The target is a DUF2442 domain-containing protein from Runella.

Target sequence: MTQLQGYIGIQPTIKKIGFTSGGKMSVEFLDGRKIVTPLNRFPSIEKLSAQQRKAWQIIDGIMFSFVDCDEVYHISQLLGKDEFEK

Starting minibinder sequence: SKFEKLFDFEKLLDDEGLSYIEKFEKMAEYYAADGDEEKAGVVKQLKELIKDVPEKSQSKLFRVVYYAFLDKDPEEAEEAFKKFLKRIQNQ

Backbone model:
């Protein structure tokens, strides 16, 4: 256990991607956190078929895509962090 | 102004007048102009690796190198890129 609370200084790492019965995307991290998001801001994922969504790709633990998707997403896009400010 | 960046990733990404090879070239030019010769050199090397890769995959690979540079030093980013490239070539 650490003295710091929360995930300060912890690099999040993607474990897997899934989809809920309500059509939302679920991104699960190795540390047990899960982000569930609607797909309206991810049109390149939203247009994928159910079968295409099964072919998810995790890239270096910090990026994700799908075999038939021409977009690549960084973890920061899940929470709205502005990657140009890094 | 001096605060305007020579490189705007989203504008470069959206420029339909450029091939992805040309986009890699401009990314390398940006890093060289910013004084980051190590990133510029990595981008130039990676550009050579994608010349025979389909444009759809080049699109994904361009995004991968940019995003990897956000979190990694240039050597680590190059390794992440090459690992992904190998995976998509084996699909």
């Amino acid at each position: 256990m650490t003295q710091l609370q929360g995930y300060i200084g912890i690099q999040p790492t993607i474990k897997k991607i899934g989809f809920t019965s309500g059509g939302k995307m679920s991104v699960e991290f190795l540390d047990g956190r899960k982000i569930v998001t609607p797909l309206n801001r991810f049109p390149s994922i939203e247009k994928l078929s159910a079968q295409q969504r099964k072919a998810w790709q995790i890239i270096d633990g910090i990026m994700f895509s799908f075999v038939d998707c021409d977009e690549v997403y960084h973890i920061s896009q899940l929470l709205g962090k502005d990657e140009f400010e890094k | 102004s001096k605060f305007e960046k020579l490189f705007d990733f989203e504008k470069l990404l959206d420029d339909e007048g450029l091939s992805y090879i040309e986009k890699f070239e401009k990314m390398a030019e940006y890093y060289a102009a910013d004084g980051d010769e190590e990133k510029a050199g990595v981008v130039k090397q990676l550009k050579e690796l994608i010349k025979d890769v389909p444009e759809k995959s080049q699109s994904k690979l361009f995004r991968v190198v940019y995003y990897a540079f956000l979190d990694k030093d240039p050597e680590e980013a190059e390794e992440a890129f090459k690992k992904f490239l190998k995976r998509i070539q084996n699909q």

All structures and binding outcomes described here are computed rather than measured.

## Step 1: F9L+K60R+I88H

Should F9L+K60R+I88H be made, predicted recognition of the target deteriorates sharply, and no reliable binding mode remains. Binder Phe9 and Ile88 have no lasting target contacts to lose. Binder Lys60, on helix 4, hydrogen-bonds to target Gln57, Ser65 and the backbone of Phe66 and Cys69, and rests against Val72. Arginine's broader head may not fit this cluster of acceptors, although K60R is not tested alone. The starting design remains the running best.

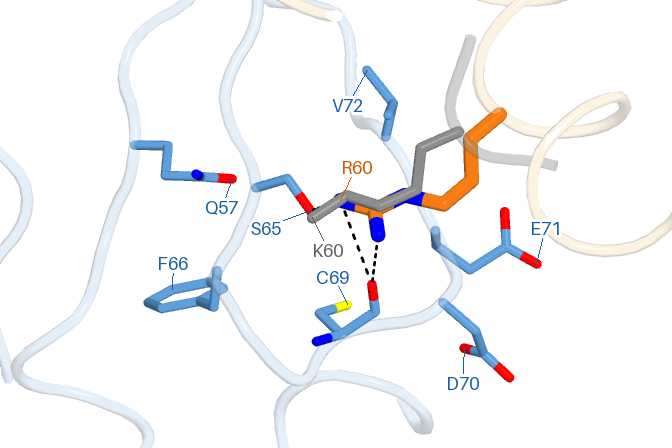
K60R, with the old side chain in gray, the new one in orange and target residues, including Gln57, Ser65, Phe66 and Cys69, in blue. These views use one predicted model apiece and draw its polar contacts as dashes; the text follows the consensus of the predictions, so the two can differ.

## Step 2: R87P

A note on R87P: it weakens predicted affinity. Binder Arg87, on helix 5, hydrogen-bonds to the backbone of target Ile58. Proline loses that bond and may also distort the helix. A new contact between binder Leu70 and target His74 does not appear to compensate, and the mutation is dropped.

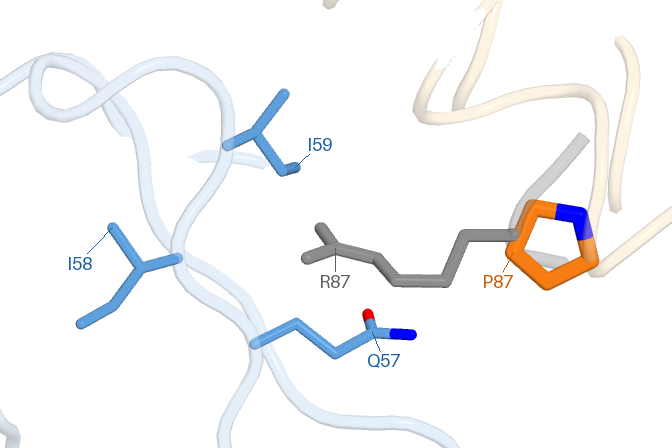
R87P beside target Gln57, Ile58 and Ile59.

## Step 3: E10D+K72N+F84L

Incorporating E10D+K72N+F84L is expected to reduce affinity, so none is kept. In a binder loop, Asn72 replaces lysine's salt bridge and packing against target Asp60 with a hydrogen bond. Binder Leu84 still meets target Ile59, and binder position 10 stays out of contact, while binder Asp71 loses touch with target Ile62. The missing charge pair or the smaller side chain at position 84 could be responsible.

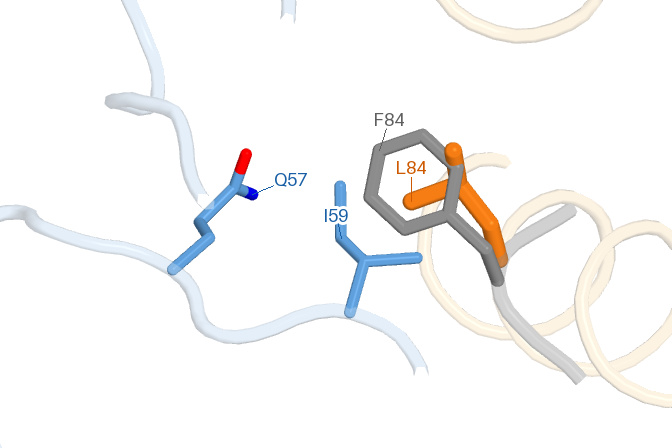
F84L beside target Gln57 and Ile59.

## Step 4: F7K

Should F7K be made, modelled recognition continues essentially unaltered. Neither phenylalanine nor lysine holds a target contact from this site on binder helix 1, which probably explains why trading a ring for a charge matters so little. The mutation is not carried forward.

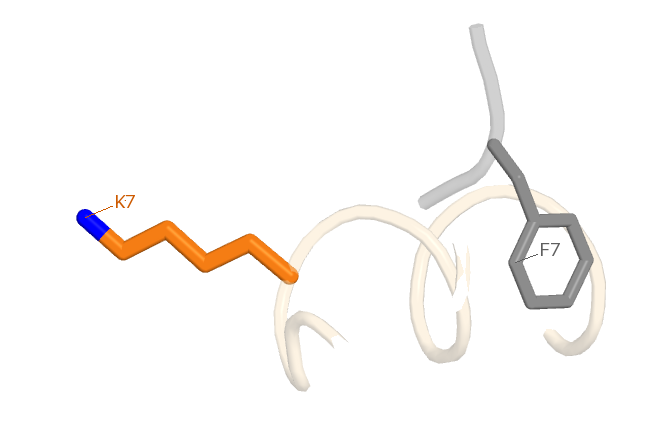
F7K, with the old binder laid onto the new pose and no target residue near enough to draw.

## Step 5: F9L

As for F9L, it leaves predicted affinity about as it is and is not adopted. Binder position 9, also on helix 1, makes no persistent target contact with either side chain. Since F9L is tolerated alone, the loss in step 1 more likely involves K60R or I88H.

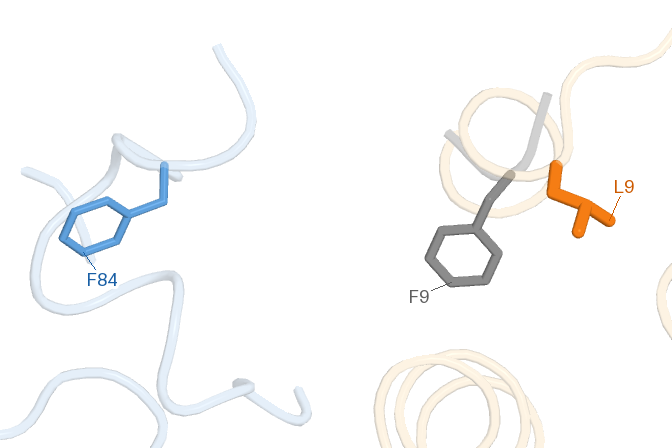
F9L with target Phe84.

## Step 6: V64S

Incorporating V64S greatly reduces computed affinity, leaving no dependable model of the complex. Binder Val64, on helix 4, nestles against target Ile59, Met63 and Val72. Serine is smaller and polar, so it probably covers this hydrophobic patch poorly and puts a hydroxyl where hydrogen-bond partners are scarce. Valine stays.

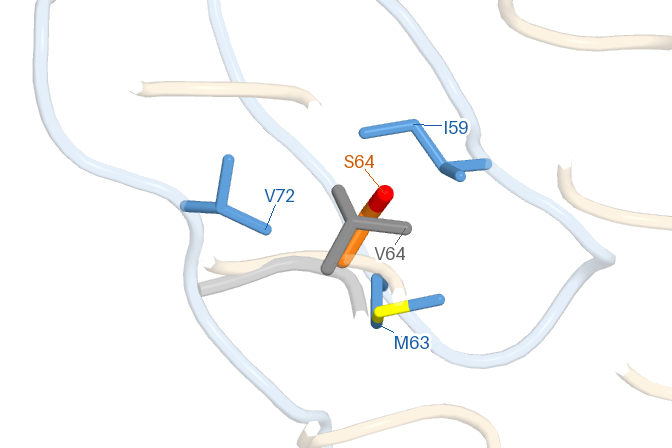
V64S facing target Ile59, Met63 and Val72.

## Step 7: Y66L

Should Y66L be made, recognition is predicted to stay much the same. Although binder position 66 lies on helix 4 among contact residues, neither tyrosine nor leucine engages the target steadily. Binder Leu70 picks up a contact with target His74 without evident benefit, and the starting design is still the running best.

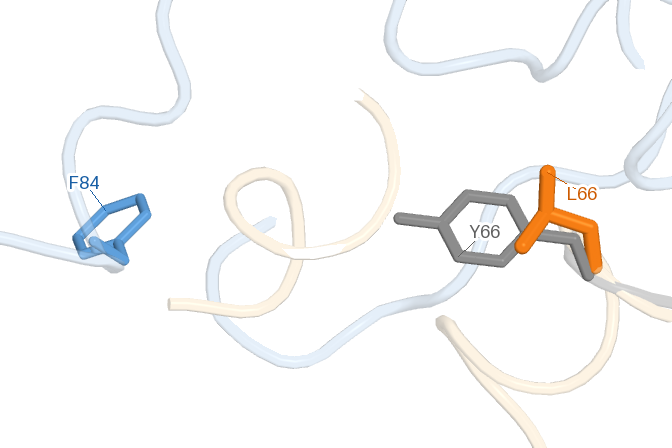
Y66L with target Phe84.

## Step 8: V64A+A68I

A note on V64A+A68I: the pair severely weakens predicted affinity and is discarded. The binder can no longer be placed with confidence, so only the old contacts offer clues. Alanine trims the side chain that meets target Ile59, Met63 and Val72, while isoleucine adds bulk where binder Ala68 just grazes target Met63. Lost packing, crowding or both may be at work.

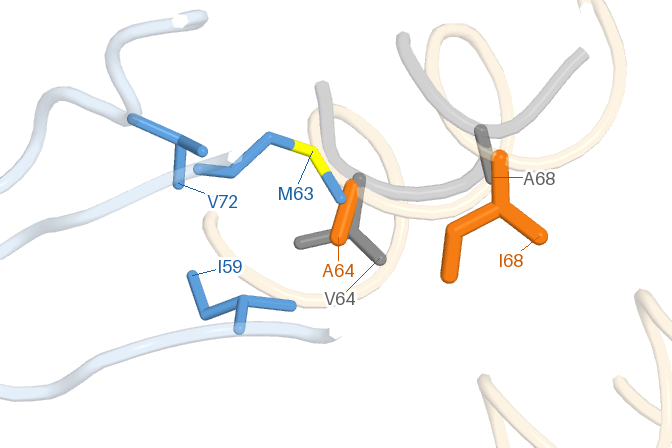
V64A+A68I facing target Ile59, Met63 and Val72.

## Step 9: Y67F+A80V

Incorporating Y67F+A80V boosts predicted affinity, and this variant becomes the running best. On helix 4, binder Phe67 keeps tyrosine's packing against target Met63, Val72, Tyr73 and His74 but gives up the hydrogen bond to Gln77, suggesting that the ring matters more than the hydroxyl. On helix 5, binder Val80 lies against target Asp60 as alanine does, perhaps filling the space more fully. Binder Leu70 also comes to rest on target His74. Neither mutation can be credited separately.

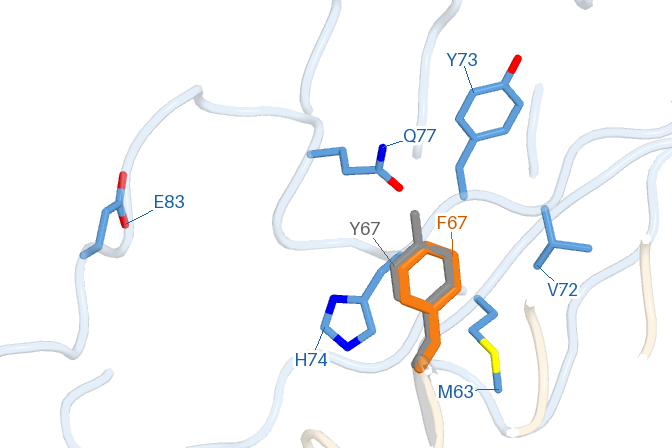
Y67F among target Met63, Val72, Tyr73, His74 and Gln77.

## Step 10: S59K

Should S59K be made, recognition is expected to improve. Binder Ser59, on helix 4, hydrogen-bonds to the backbone of target Asp70, whereas lysine forms a salt bridge with target Glu71. A long, positive side chain plausibly suits this acidic loop, even though packing is lost between binder Lys56 and target Asp68 and between binder Arg63 and target Glu71. S59K joins the running best.

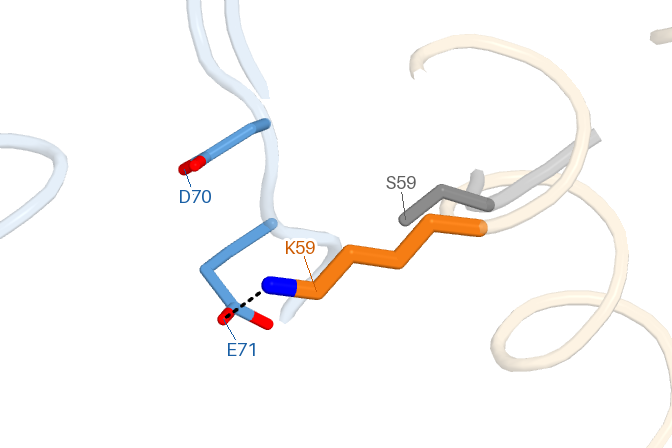
S59K beside target Asp70 and Glu71.

## Step 11: R63K+A68S+F84Y

As for R63K+A68S+F84Y, it leaves modelled affinity roughly level. Binder Lys63 preserves arginine's salt bridge to target Glu71 but not its packing on Val72, and binder Ser68, like alanine, only brushes target Met63. Binder Tyr84 adds a hydrogen bond to target Gln57, and binder Gln91 settles against target Val67. These changes may cancel or may each be minor. The set is not kept.

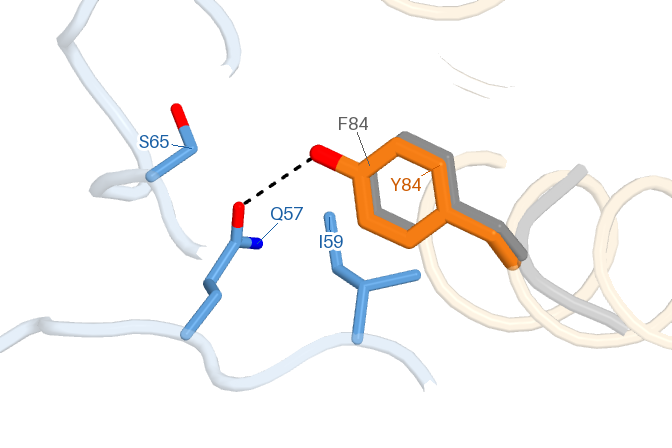
F84Y in the triple mutant, beside target Gln57, Ile59 and Ser65.

## Step 12: F84Y

Incorporating F84Y alone does not appreciably alter predicted affinity. Either ring on binder helix 5 leans on target Gln57 and Ile59, and tyrosine again adds a hydrogen bond to Gln57. Such a bond may gain little because both partners must give up bonds to water. The running best is unchanged.

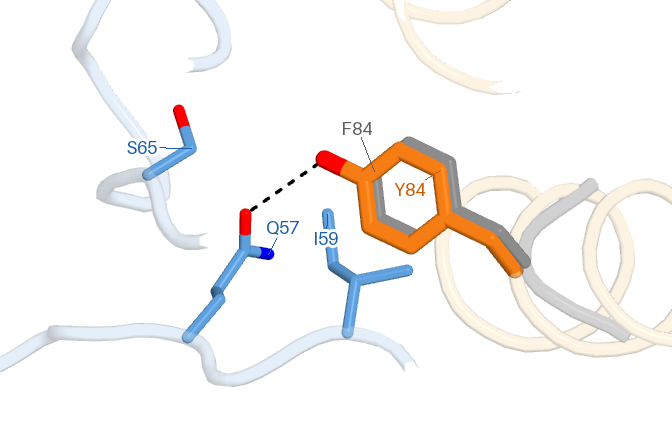
F84Y alone, beside target Gln57, Ile59 and Ser65.

## Step 13: S1D

Should S1D be made, computed recognition deteriorates. Ser1, at the binder's N-terminus, hydrogen-bonds to target Asp82. Aspartate holds no such contact, probably because this acidic stretch of the target repels it. Binder Lys56 gains packing and a backbone hydrogen bond at target Asp68, apparently too little to compensate, and serine is retained.

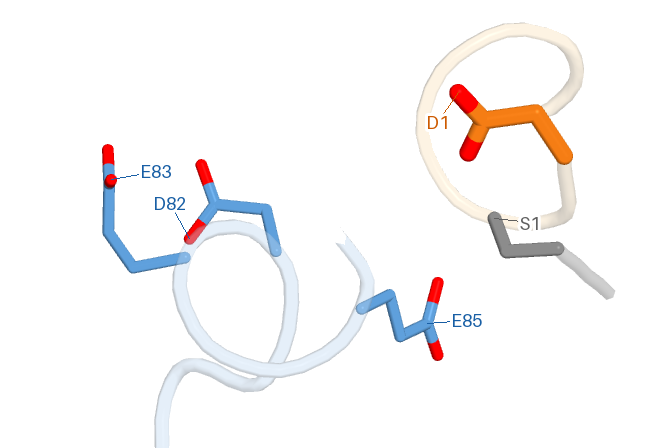
S1D near target Asp82, Glu83 and Glu85.

## Step 14: F67Q+K72N

A note on F67Q+K72N: it greatly weakens predicted affinity and is set aside. Binder Gln67 still touches target Met63 and His74 and reaches target Phe84, but loses Val72 and Tyr73. Binder Asn72 again turns the salt bridge with target Asp60 into a hydrogen bond. New contacts from binder Tyr66 to target Phe84 and from binder Gln91 to target Val67 do not rescue the design. Losing the ring and losing the charge may both contribute.

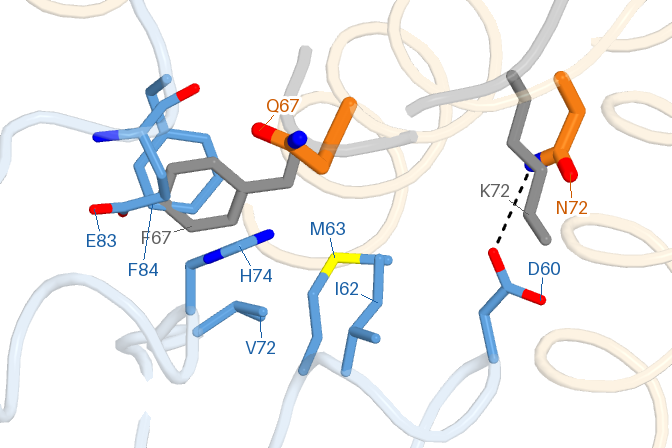
F67Q+K72N with target Asp60, Met63, Val72, His74 and Phe84.

## Step 15: F67N+F84H+R87T

Incorporating F67N+F84H+R87T is predicted to reduce affinity steeply, so the running best stands. Binder Asn67 keeps target Met63 and His74 but loses Val72 and Tyr73. Binder His84 keeps target Ile59 but loses Gln57, and binder Thr87 lacks arginine's bond to the backbone of target Ile58. The effects cannot be separated, though both variants without a ring at binder position 67 fare very poorly.

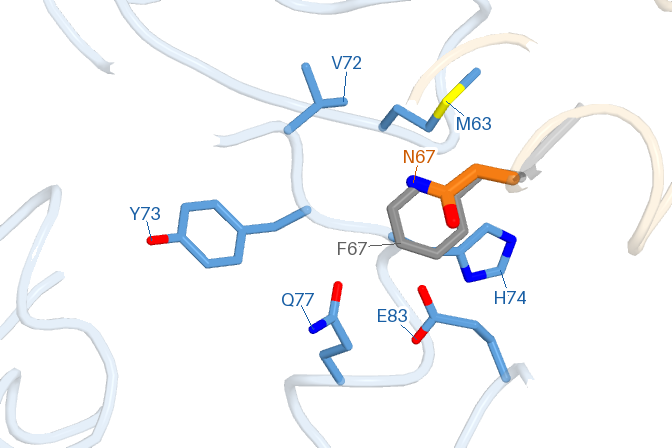
F67N among target Met63, Val72, Tyr73 and His74.

## Step 16: K56M+L70I+F84Y

Should K56M+L70I+F84Y be made, modelled recognition improves, and all three mutations enter the running best. Binder Lys56, on helix 4, has no stable target contact by this stage, whereas methionine lies against target Asp68 and Asp70. Binder Ile70 gives up leucine's contact with target His74, binder Tyr84 hydrogen-bonds to target Gln57, and binder Gln91 meets target Val67. Those last two contacts also arise in step 11 without a net gain, so methionine's packing is a plausible contributor, but no variant isolates it.

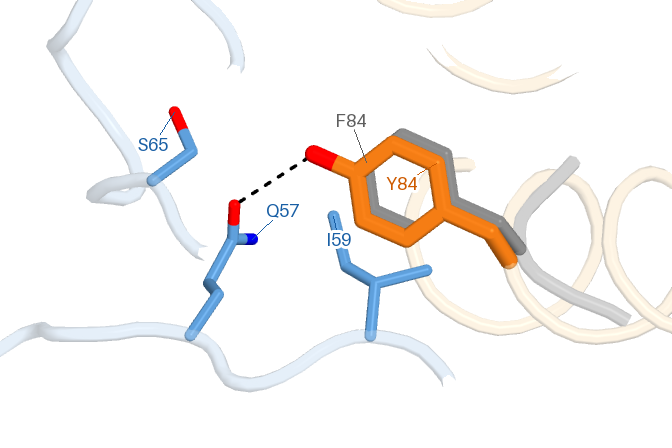
F84Y beside target Gln57, Ile59 and Ser65.

## Step 17: K86E

As for K86E, it leaves expected affinity about where it is. Neither lysine nor glutamate at this site on binder helix 5 keeps a target contact, which likely explains why reversing the charge is tolerated. The mutation is not taken up.

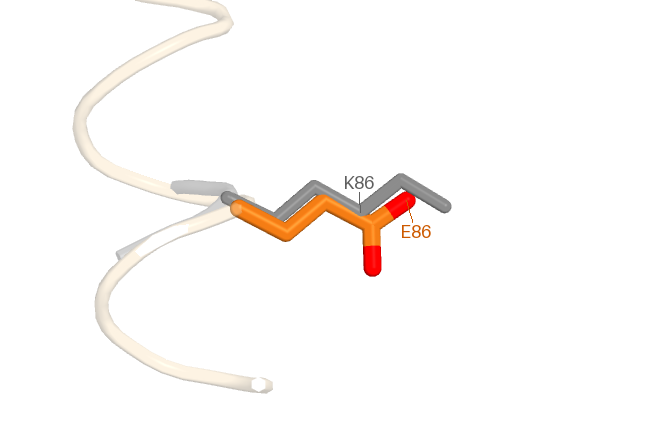
K86E, with no target residue close enough to draw.

## Step 18: V64W+R87Y

Incorporating V64W+R87Y drastically reduces predicted affinity, and no convincing bound arrangement emerges. Tryptophan may be too large for the space binder Val64 fills against target Ile59, Met63 and Val72. The pair also removes the binder arginine that bonds to the backbone of target Ile58, so either mutation could contribute. Both are dropped.

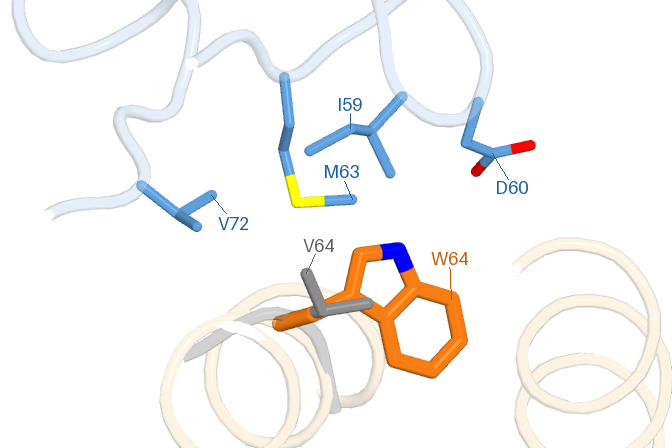
V64W facing target Ile59, Asp60, Met63 and Val72.

## Step 19: V64A

Should V64A be made, recognition is predicted to deteriorate, and the running best keeps its valine. Binder Ala64 only skims target Met63 and no longer reaches Ile59 or Val72, which points to lost hydrophobic packing. The decline is milder than in step 8, perhaps because A68I is absent or because the mutations adopted since then cushion the loss.

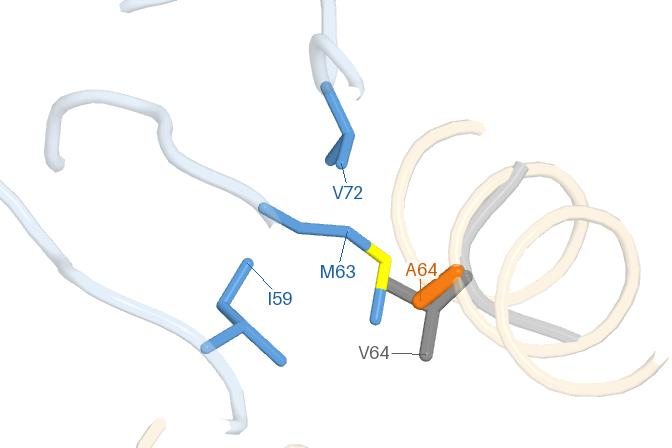
V64A facing target Ile59, Met63 and Val72.

## The final design

The overall best design carries K56M+S59K+Y67F+L70I+A80V+F84Y. It is predicted to bind far better than the starting design, and its interface is modelled with confidence.

Final sequence: SKFEKLFDFEKLLDDEGLSYIEKFEKMAEYYAADGDEEKAGVVKQLKELIKDVPEMSQKKLFRVVYFAFIDKDPEEAEEVFKKYLKRIQNQ

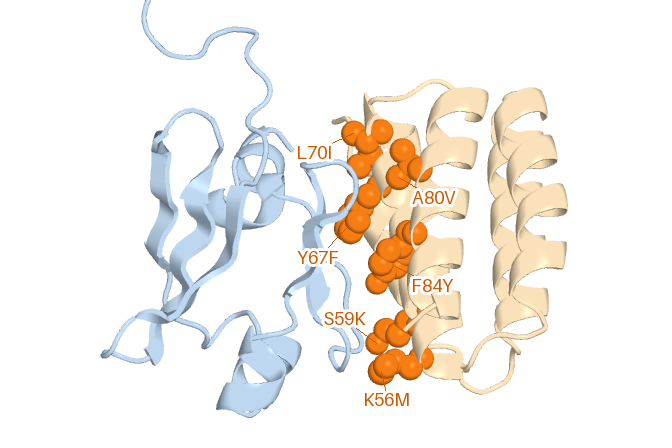
The whole final complex, with the target in pale blue, the binder in pale orange and side chains that differ from the start as orange spheres.

## What this target wants from a binder

The predictions favor a hydrophobic center on binder helix 4. Position 64 is best served by a compact, branched valine against target Ile59, Met63 and Val72, and position 67 by an aromatic ring across target Met63, Val72, Tyr73 and His74.

Around that center, they favor positive side chains. Binder Lys60 bonds to target Gln57, Ser65 and nearby backbone, binder Lys59 and Arg63 pair with target Glu71, and binder Lys72 pairs with target Asp60. Binder helix 5 adds Val80 against target Asp60, a ring at position 84 against target Gln57 and Ile59, and Arg87 at the backbone of target Ile58. Further packing comes from binder Met56 on target Asp68 and Asp70, binder Gln91 on target Val67, and binder Phe3 on target His74, Ser76 and Asp82.

In the binder, the predictions disfavor a smaller or polar residue at position 64, proline at 87 and aspartate at the N-terminus. On the less certain evidence of combined mutations, they also argue against tryptophan at 64, arginine at 60, an amide in place of the ring at 67, and losing the charge at 72. The single mutations at binder positions 7, 9, 66 and 86, which lack steady target contacts, change predicted binding little.